Biochemist: The target is S-adenosylmethionine decarboxylase from Aurunvirus: MYKAERIGTHVILDMVGIDFILLDEMDGFVKWMDGTLWDYECEVLGVQKHKFKPQGFTAVYMLAESHFSIHTWPEKGIAACDIFTCGDISPESIANEVIKWFRPVNFDMKKITR

The starting minibinder is: LEDVMSEEEAEELAEEYKKEGLDPEEAAIKIAEKLKKEGKVKADVRVYYDIAYIVAGYYNGLGEDDENAILKEASKIYQKVEEVMNQ

None of these binders has been made or assayed, so all structures and binding effects are predictions. What do binder mutations V45R, E67D and Q79Y do?

Structural biologist: The design underperforms the start in silico, so the start remains the running best. Originally, V45 grazes target R103, Q79 rests on target V105, and E67 forms a salt bridge with target K100. Shorter aspartate may not reach that lysine, but the variant has no reliable placement, so its contacts are unknown.

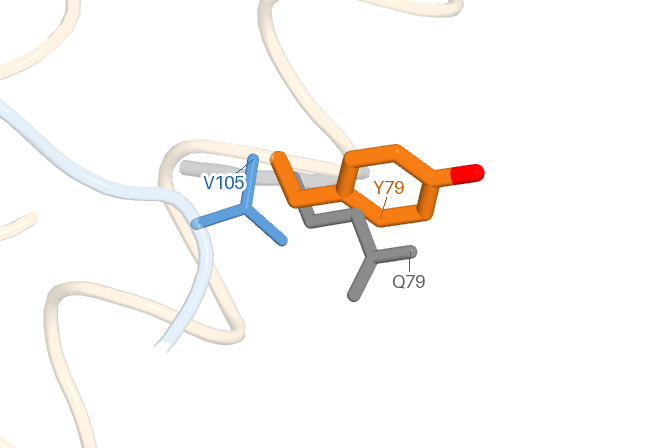
Q79Y overlaid on the earlier pose near target V105, with the old side chain gray, the new one orange and the target blue. Each close-up shows one of several predicted models, with close polar atoms joined by dashes; a bond that most other predictions lack is treated as absent in the text.

Biochemist: What about N68Q, S75L and Q79E?

Structural biologist: This design is predicted to bind more weakly and is dropped. N68 hydrogen-bonds to target N96, and S75 to the backbone of target P104. Leucine cannot make serine's bond, and E79 would put a charge beside the target's nonpolar V105. Either could hurt, though no dependable complex emerges to check.

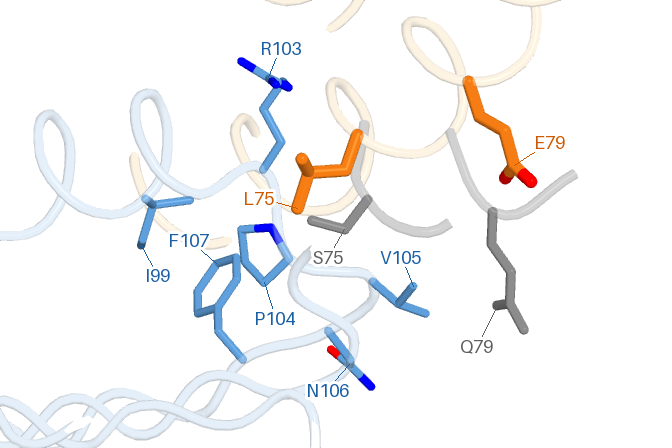
S75L and Q79E near target P104, V105 and F107.

Biochemist: And Y49M, N68D and L71Y?

Structural biologist: They also underperform in silico, with no settled binding position. Y49 lies against target R103, while L71 nestles among target N96, I99, K100 and F107. Tyrosine may crowd that space, but its effect cannot be separated from losing the ring at 49 or adding a charge at 68.

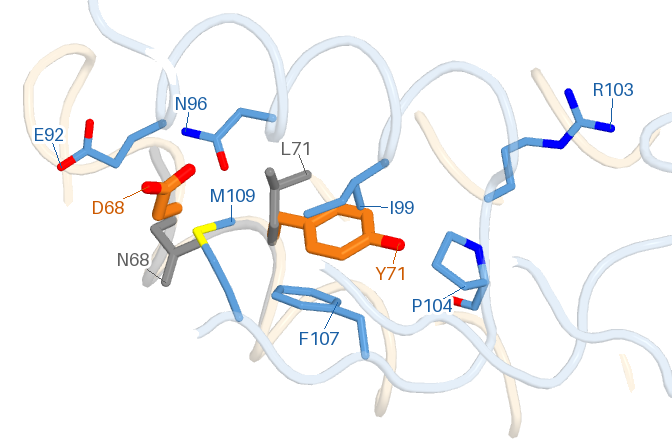
L71Y and N68D overlaid near target N96, I99, F107 and M109.

Biochemist: How do V45S and N68E fare?

Structural biologist: The pair is predicted to bind more tightly and becomes the running best. Position 68 trades its hydrogen bond to target N96 for a salt bridge with target K111, keeping contact with the target's M109 and adding F107. Glutamate plausibly suits this spot because its methylenes cover nonpolar surface while its charge reaches the lysine. S45 only brushes target R103, as valine does, but binder R46 now leans on that arginine, so either mutation may contribute.

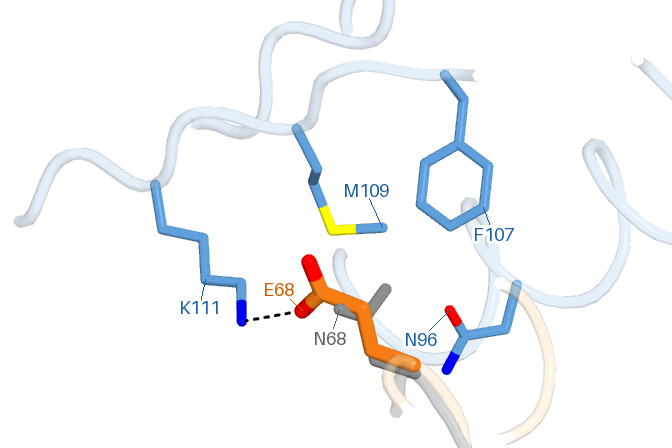
N68E with target N96, F107, M109 and K111.

Biochemist: On that background, what about E20K, K72I and S75N?

Structural biologist: Predicted binding is far weaker, and the docking is uncertain. E20 has no lasting target contact, but K72 lies against target F107 and hydrogen-bonds to its backbone. Branched, nonpolar isoleucine may fit poorly there, and asparagine may be too long to copy the bond from S75 to target P104.

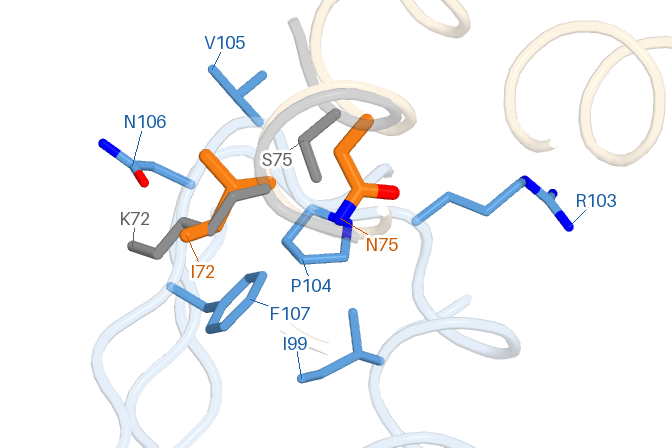
S75N and K72I near target P104, V105 and F107.

Biochemist: What happens with E68D, L71M and S75Y?

Structural biologist: The design underperforms by a wide margin in silico. Lacking a trustworthy complex, I can only infer why: aspartate shortens the reach toward target K111, methionine replaces leucine's compact branch with a flexible chain, and tyrosine puts a large ring where serine sits against the target backbone.

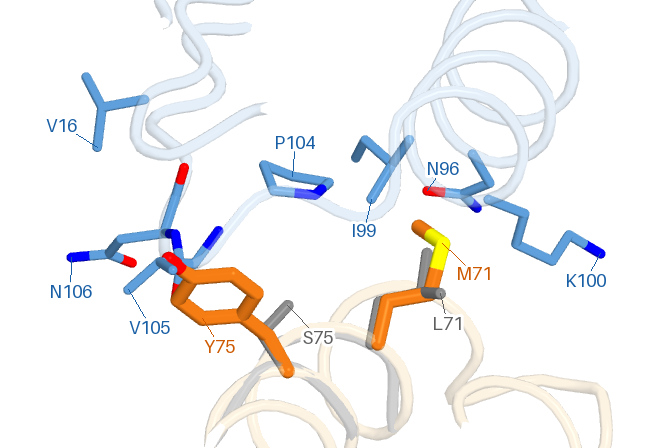
L71M and S75Y overlaid near target I99, K100, P104 and V105.

Biochemist: And L71E alone?

Structural biologist: It is predicted to bind much more weakly, with no clear placement. Leucine contacts the target's hydrophobic I99 and F107, and burying a carboxylate there is probably costly. The positive charge of nearby target K100 apparently does not compensate.

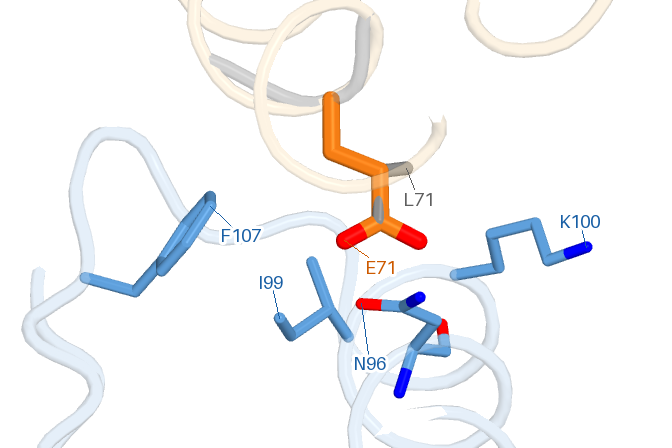
L71E overlaid among target N96, I99, K100 and F107.

Biochemist: What does L71S do?

Structural biologist: It too underperforms heavily in silico and finds no definite position. Serine is uncharged, so charge cannot be the whole explanation at 71. A small polar side chain likely leaves bare the hydrophobic surface that leucine covers.

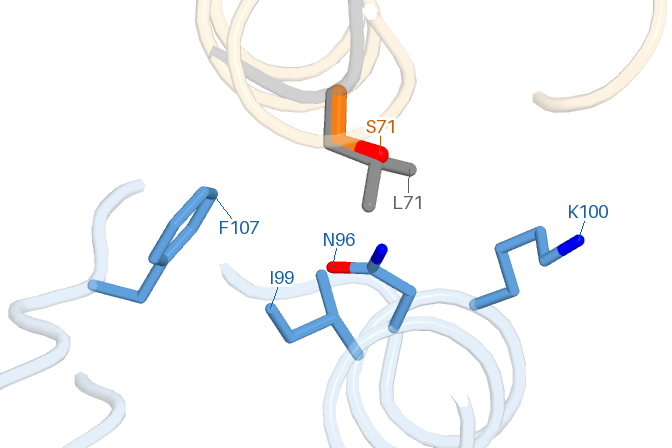
L71S overlaid among target N96, I99, K100 and F107.

Biochemist: How about E67Q, S75L and Q79Y?

Structural biologist: That combination is expected to bind far more weakly. Glutamine would relieve the like-charge pairing of E67 with target E97, but also forfeit the salt bridge to target K100. Meanwhile, position 75 loses its hydroxyl and 79 gains bulk beside target V105. The modelled complex is too uncertain to show what replaces these contacts.

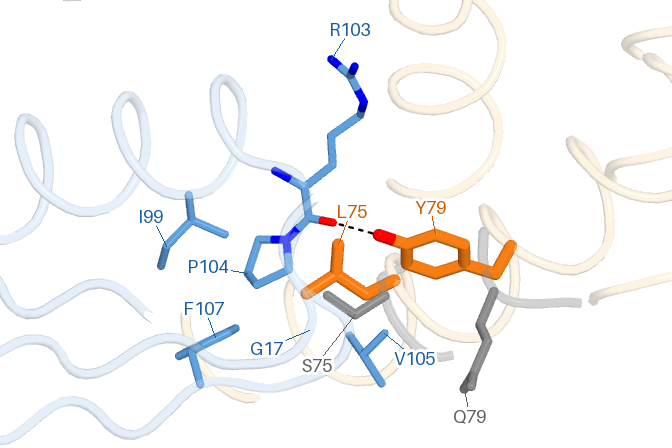
S75L and Q79Y near target R103, P104 and V105.

Biochemist: What comes of R46K, Y53K and L71A?

Structural biologist: The design greatly underperforms in silico, without a credible docking. R46 hydrogen-bonds to the backbone of target K100 and W101, which lysine may struggle to match without arginine's broad guanidinium group. Y53 only skims target K100, but a lysine there could repel it. Alanine also removes most of leucine's packing surface, so the cause may be shared.

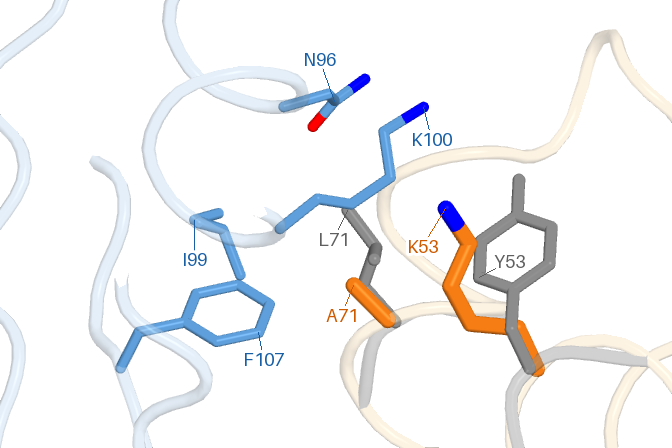
L71A and Y53K overlaid near target N96, I99, K100 and F107.

Biochemist: And Y49L with S75A?

Structural biologist: Binding is predicted to be much weaker, with the arrangement unresolved. In the running best, Y49 lies against target K100 and R103, whose long side chains suit an aromatic face. Leucine lacks that face. Alanine should fit at 75 but has no hydroxyl for the backbone of target P104, so lost contacts seem likelier than crowding.

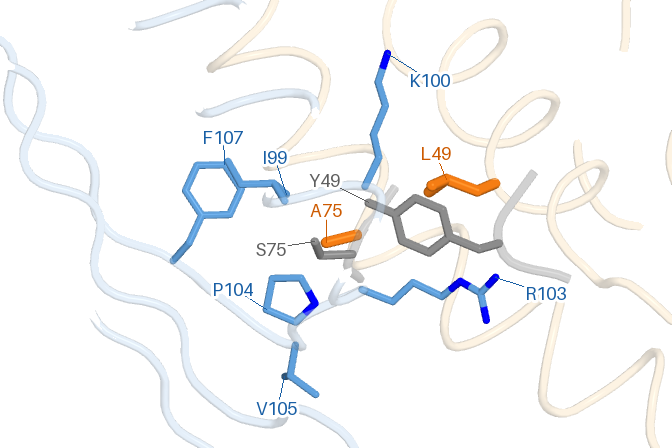
Y49L and S75A near target K100, R103 and P104.

Biochemist: What does L71Y do by itself?

Structural biologist: It underperforms sharply in silico and cannot be placed with confidence. Tyrosine offers ample surface for target I99 and F107, but its long, rigid ring and polar tip probably do not fit the space leucine occupies.

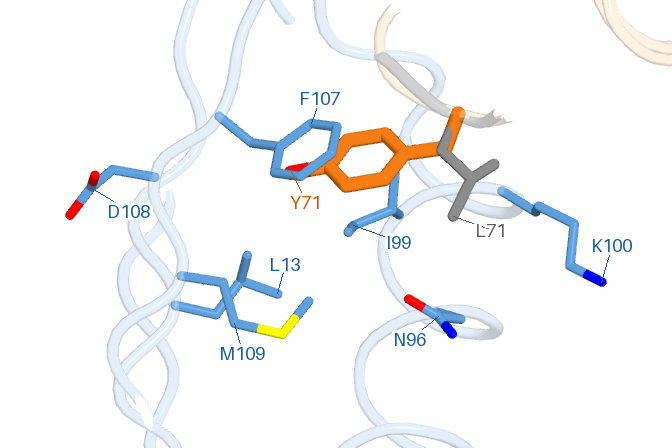
L71Y overlaid near target N96, I99, F107 and M109.

Biochemist: What about E67P, L71N and S75A?

Structural biologist: These are predicted to bind far more weakly, with no convincing complex. Proline removes the salt bridge to target K100 and may disturb the binder's fourth helix. Asparagine is near leucine in size but polar, a doubtful partner for target I99, and alanine again lacks serine's hydrogen-bonding group.

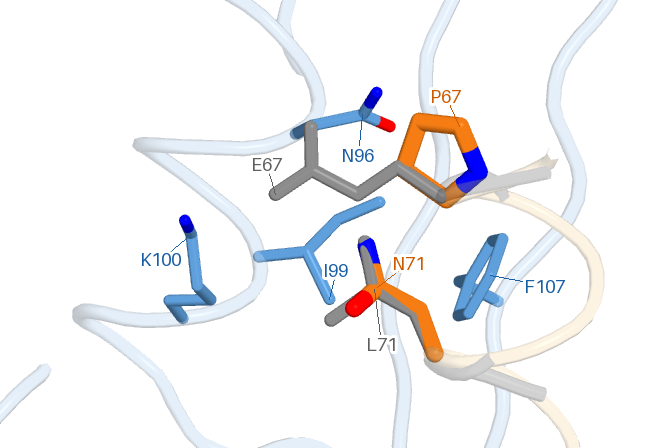
L71N and E67P overlaid near target N96, I99, K100 and F107.

Biochemist: How does E82K fare?

Structural biologist: It outperforms the running best in silico and is carried forward. E82 has no steady partner, whereas K82 forms a salt bridge with D19 in a target loop. Reversing the charge appears to extend the interface to this acidic residue. Elsewhere, binder S45 gains a hydrogen bond to target R103, and binder R46 loses its bond to the backbone of target K100.

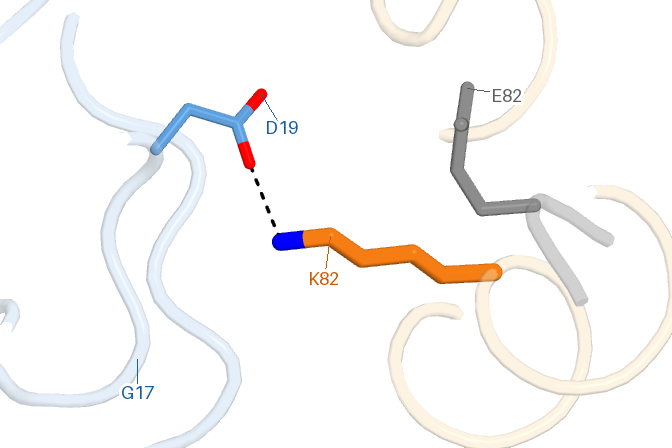
E82K with target G17 and D19.

Biochemist: What happens on adding E7K, L71F and K72I?

Structural biologist: The design is predicted to bind much more weakly, and its position is uncertain. E7 makes no persistent target contact, so suspicion falls on L71 and K72, which both touch target F107. Phenylalanine stays hydrophobic but may be too bulky, while isoleucine has no side-chain donor for the target backbone.

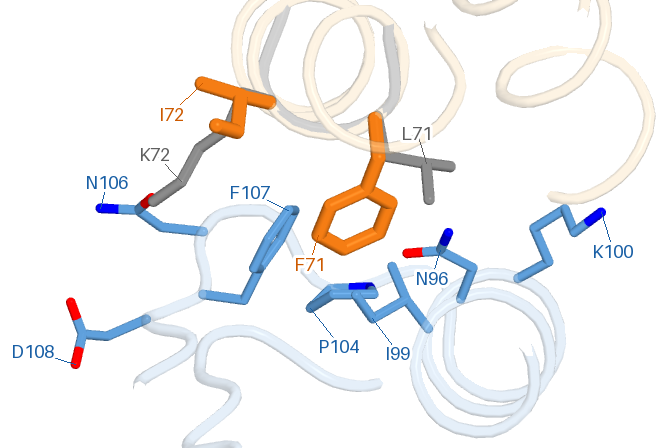
L71F and K72I overlaid near target I99, K100 and F107.

Biochemist: And E33Q, S45M and D65E?

Structural biologist: Together they are predicted to bind more tightly, giving a new running best. Positions 33 and 65 have no steady target contact before or after. M45 gives up serine's hydrogen bond to target R103 and only grazes that residue and target D19. However, binder R46 gains hydrogen bonds to the backbone of target K100 and W101, and binder Y78 gains one to target R103. Methionine may let its neighbours settle differently, but the mutated residues' own contacts do not explain the gain.

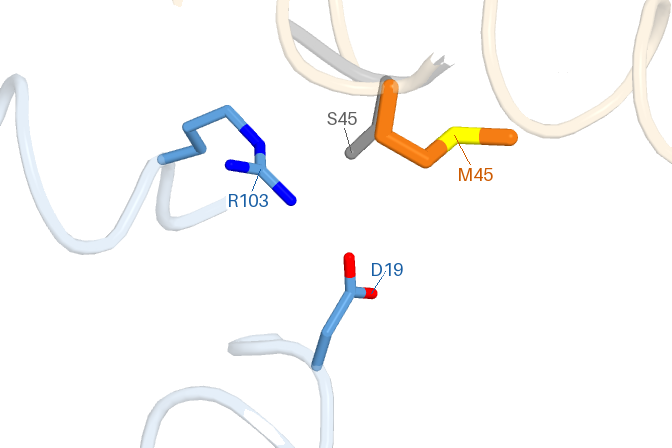
S45M with target D19 and R103.

Biochemist: What does Y78F do?

Structural biologist: It underperforms markedly in silico, leaving no reliable docking. Y78 both presses against target R103 and hydrogen-bonds to it. Phenylalanine keeps the ring and removes only the hydroxyl, suggesting that this group matters. Earlier designs dock without that bond, though, so its loss may not explain the whole drop.

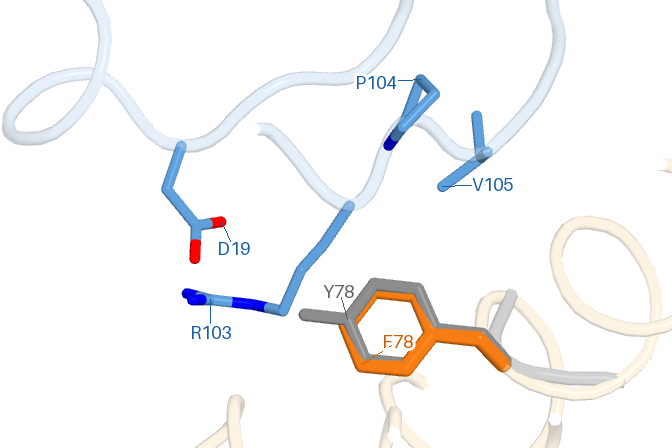
Y78F overlaid near target D19, R103, P104 and V105.

Biochemist: How about M45W and L71F?

Structural biologist: The pair is expected to bind far more weakly and is not kept. Tryptophan could crowd target D19 and R103, which methionine only lightly touches, and phenylalanine again puts a ring in leucine's place beside target I99 and F107. With no well-defined complex and neither mutation made alone, the blame stays open.

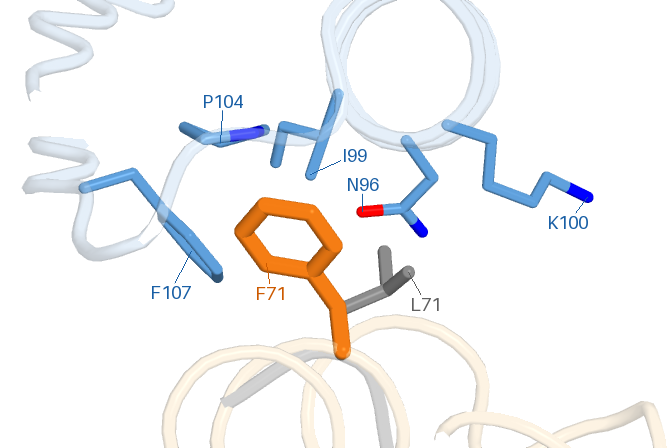
L71F overlaid among target N96, I99, K100 and F107.

Biochemist: Which design is best overall?

Structural biologist: The one carrying E33Q, V45M, D65E, N68E and E82K relative to the start. It is predicted to bind far more tightly than the starting design, with a confidently modelled interface.

Its sequence is: LEDVMSEEEAEELAEEYKKEGLDPEEAAIKIAQKLKKEGKVKADMRVYYDIAYIVAGYYNGLGEEDEEAILKEASKIYQKVKEVMNQ

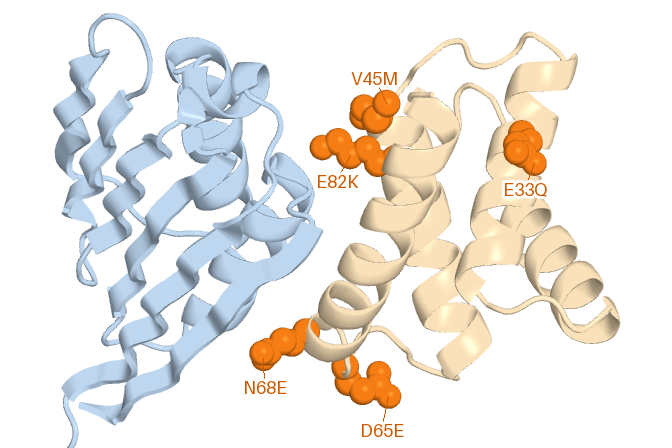
The final complex, with the target pale blue, the binder pale orange and side chains that differ from the start as orange spheres.

Biochemist: What does this target want from a binder?

Structural biologist: The predictions favor a compact hydrophobic anchor surrounded by well-placed polar groups. On the binder's fourth helix, that anchor is L71, against target I99 and F107. Around it, binder E67, E68 and K82 pair with target K100, K111 and D19, respectively. Binder K72 and the small S75 hydrogen-bond to the target backbone, and binder Q79 covers target V105. Target R103 is met by binder Y78 and, from the third helix, by Y49 and R46, the latter also bonding to the target backbone.

The clearest things to avoid are glutamate, serine or tyrosine at 71 and removal of the hydroxyl at 78. Every design replacing binder E67, K72 or S75 also underperforms in silico, though always with other mutations present. The predictions favor keeping that core and adding complementary charges at its edges.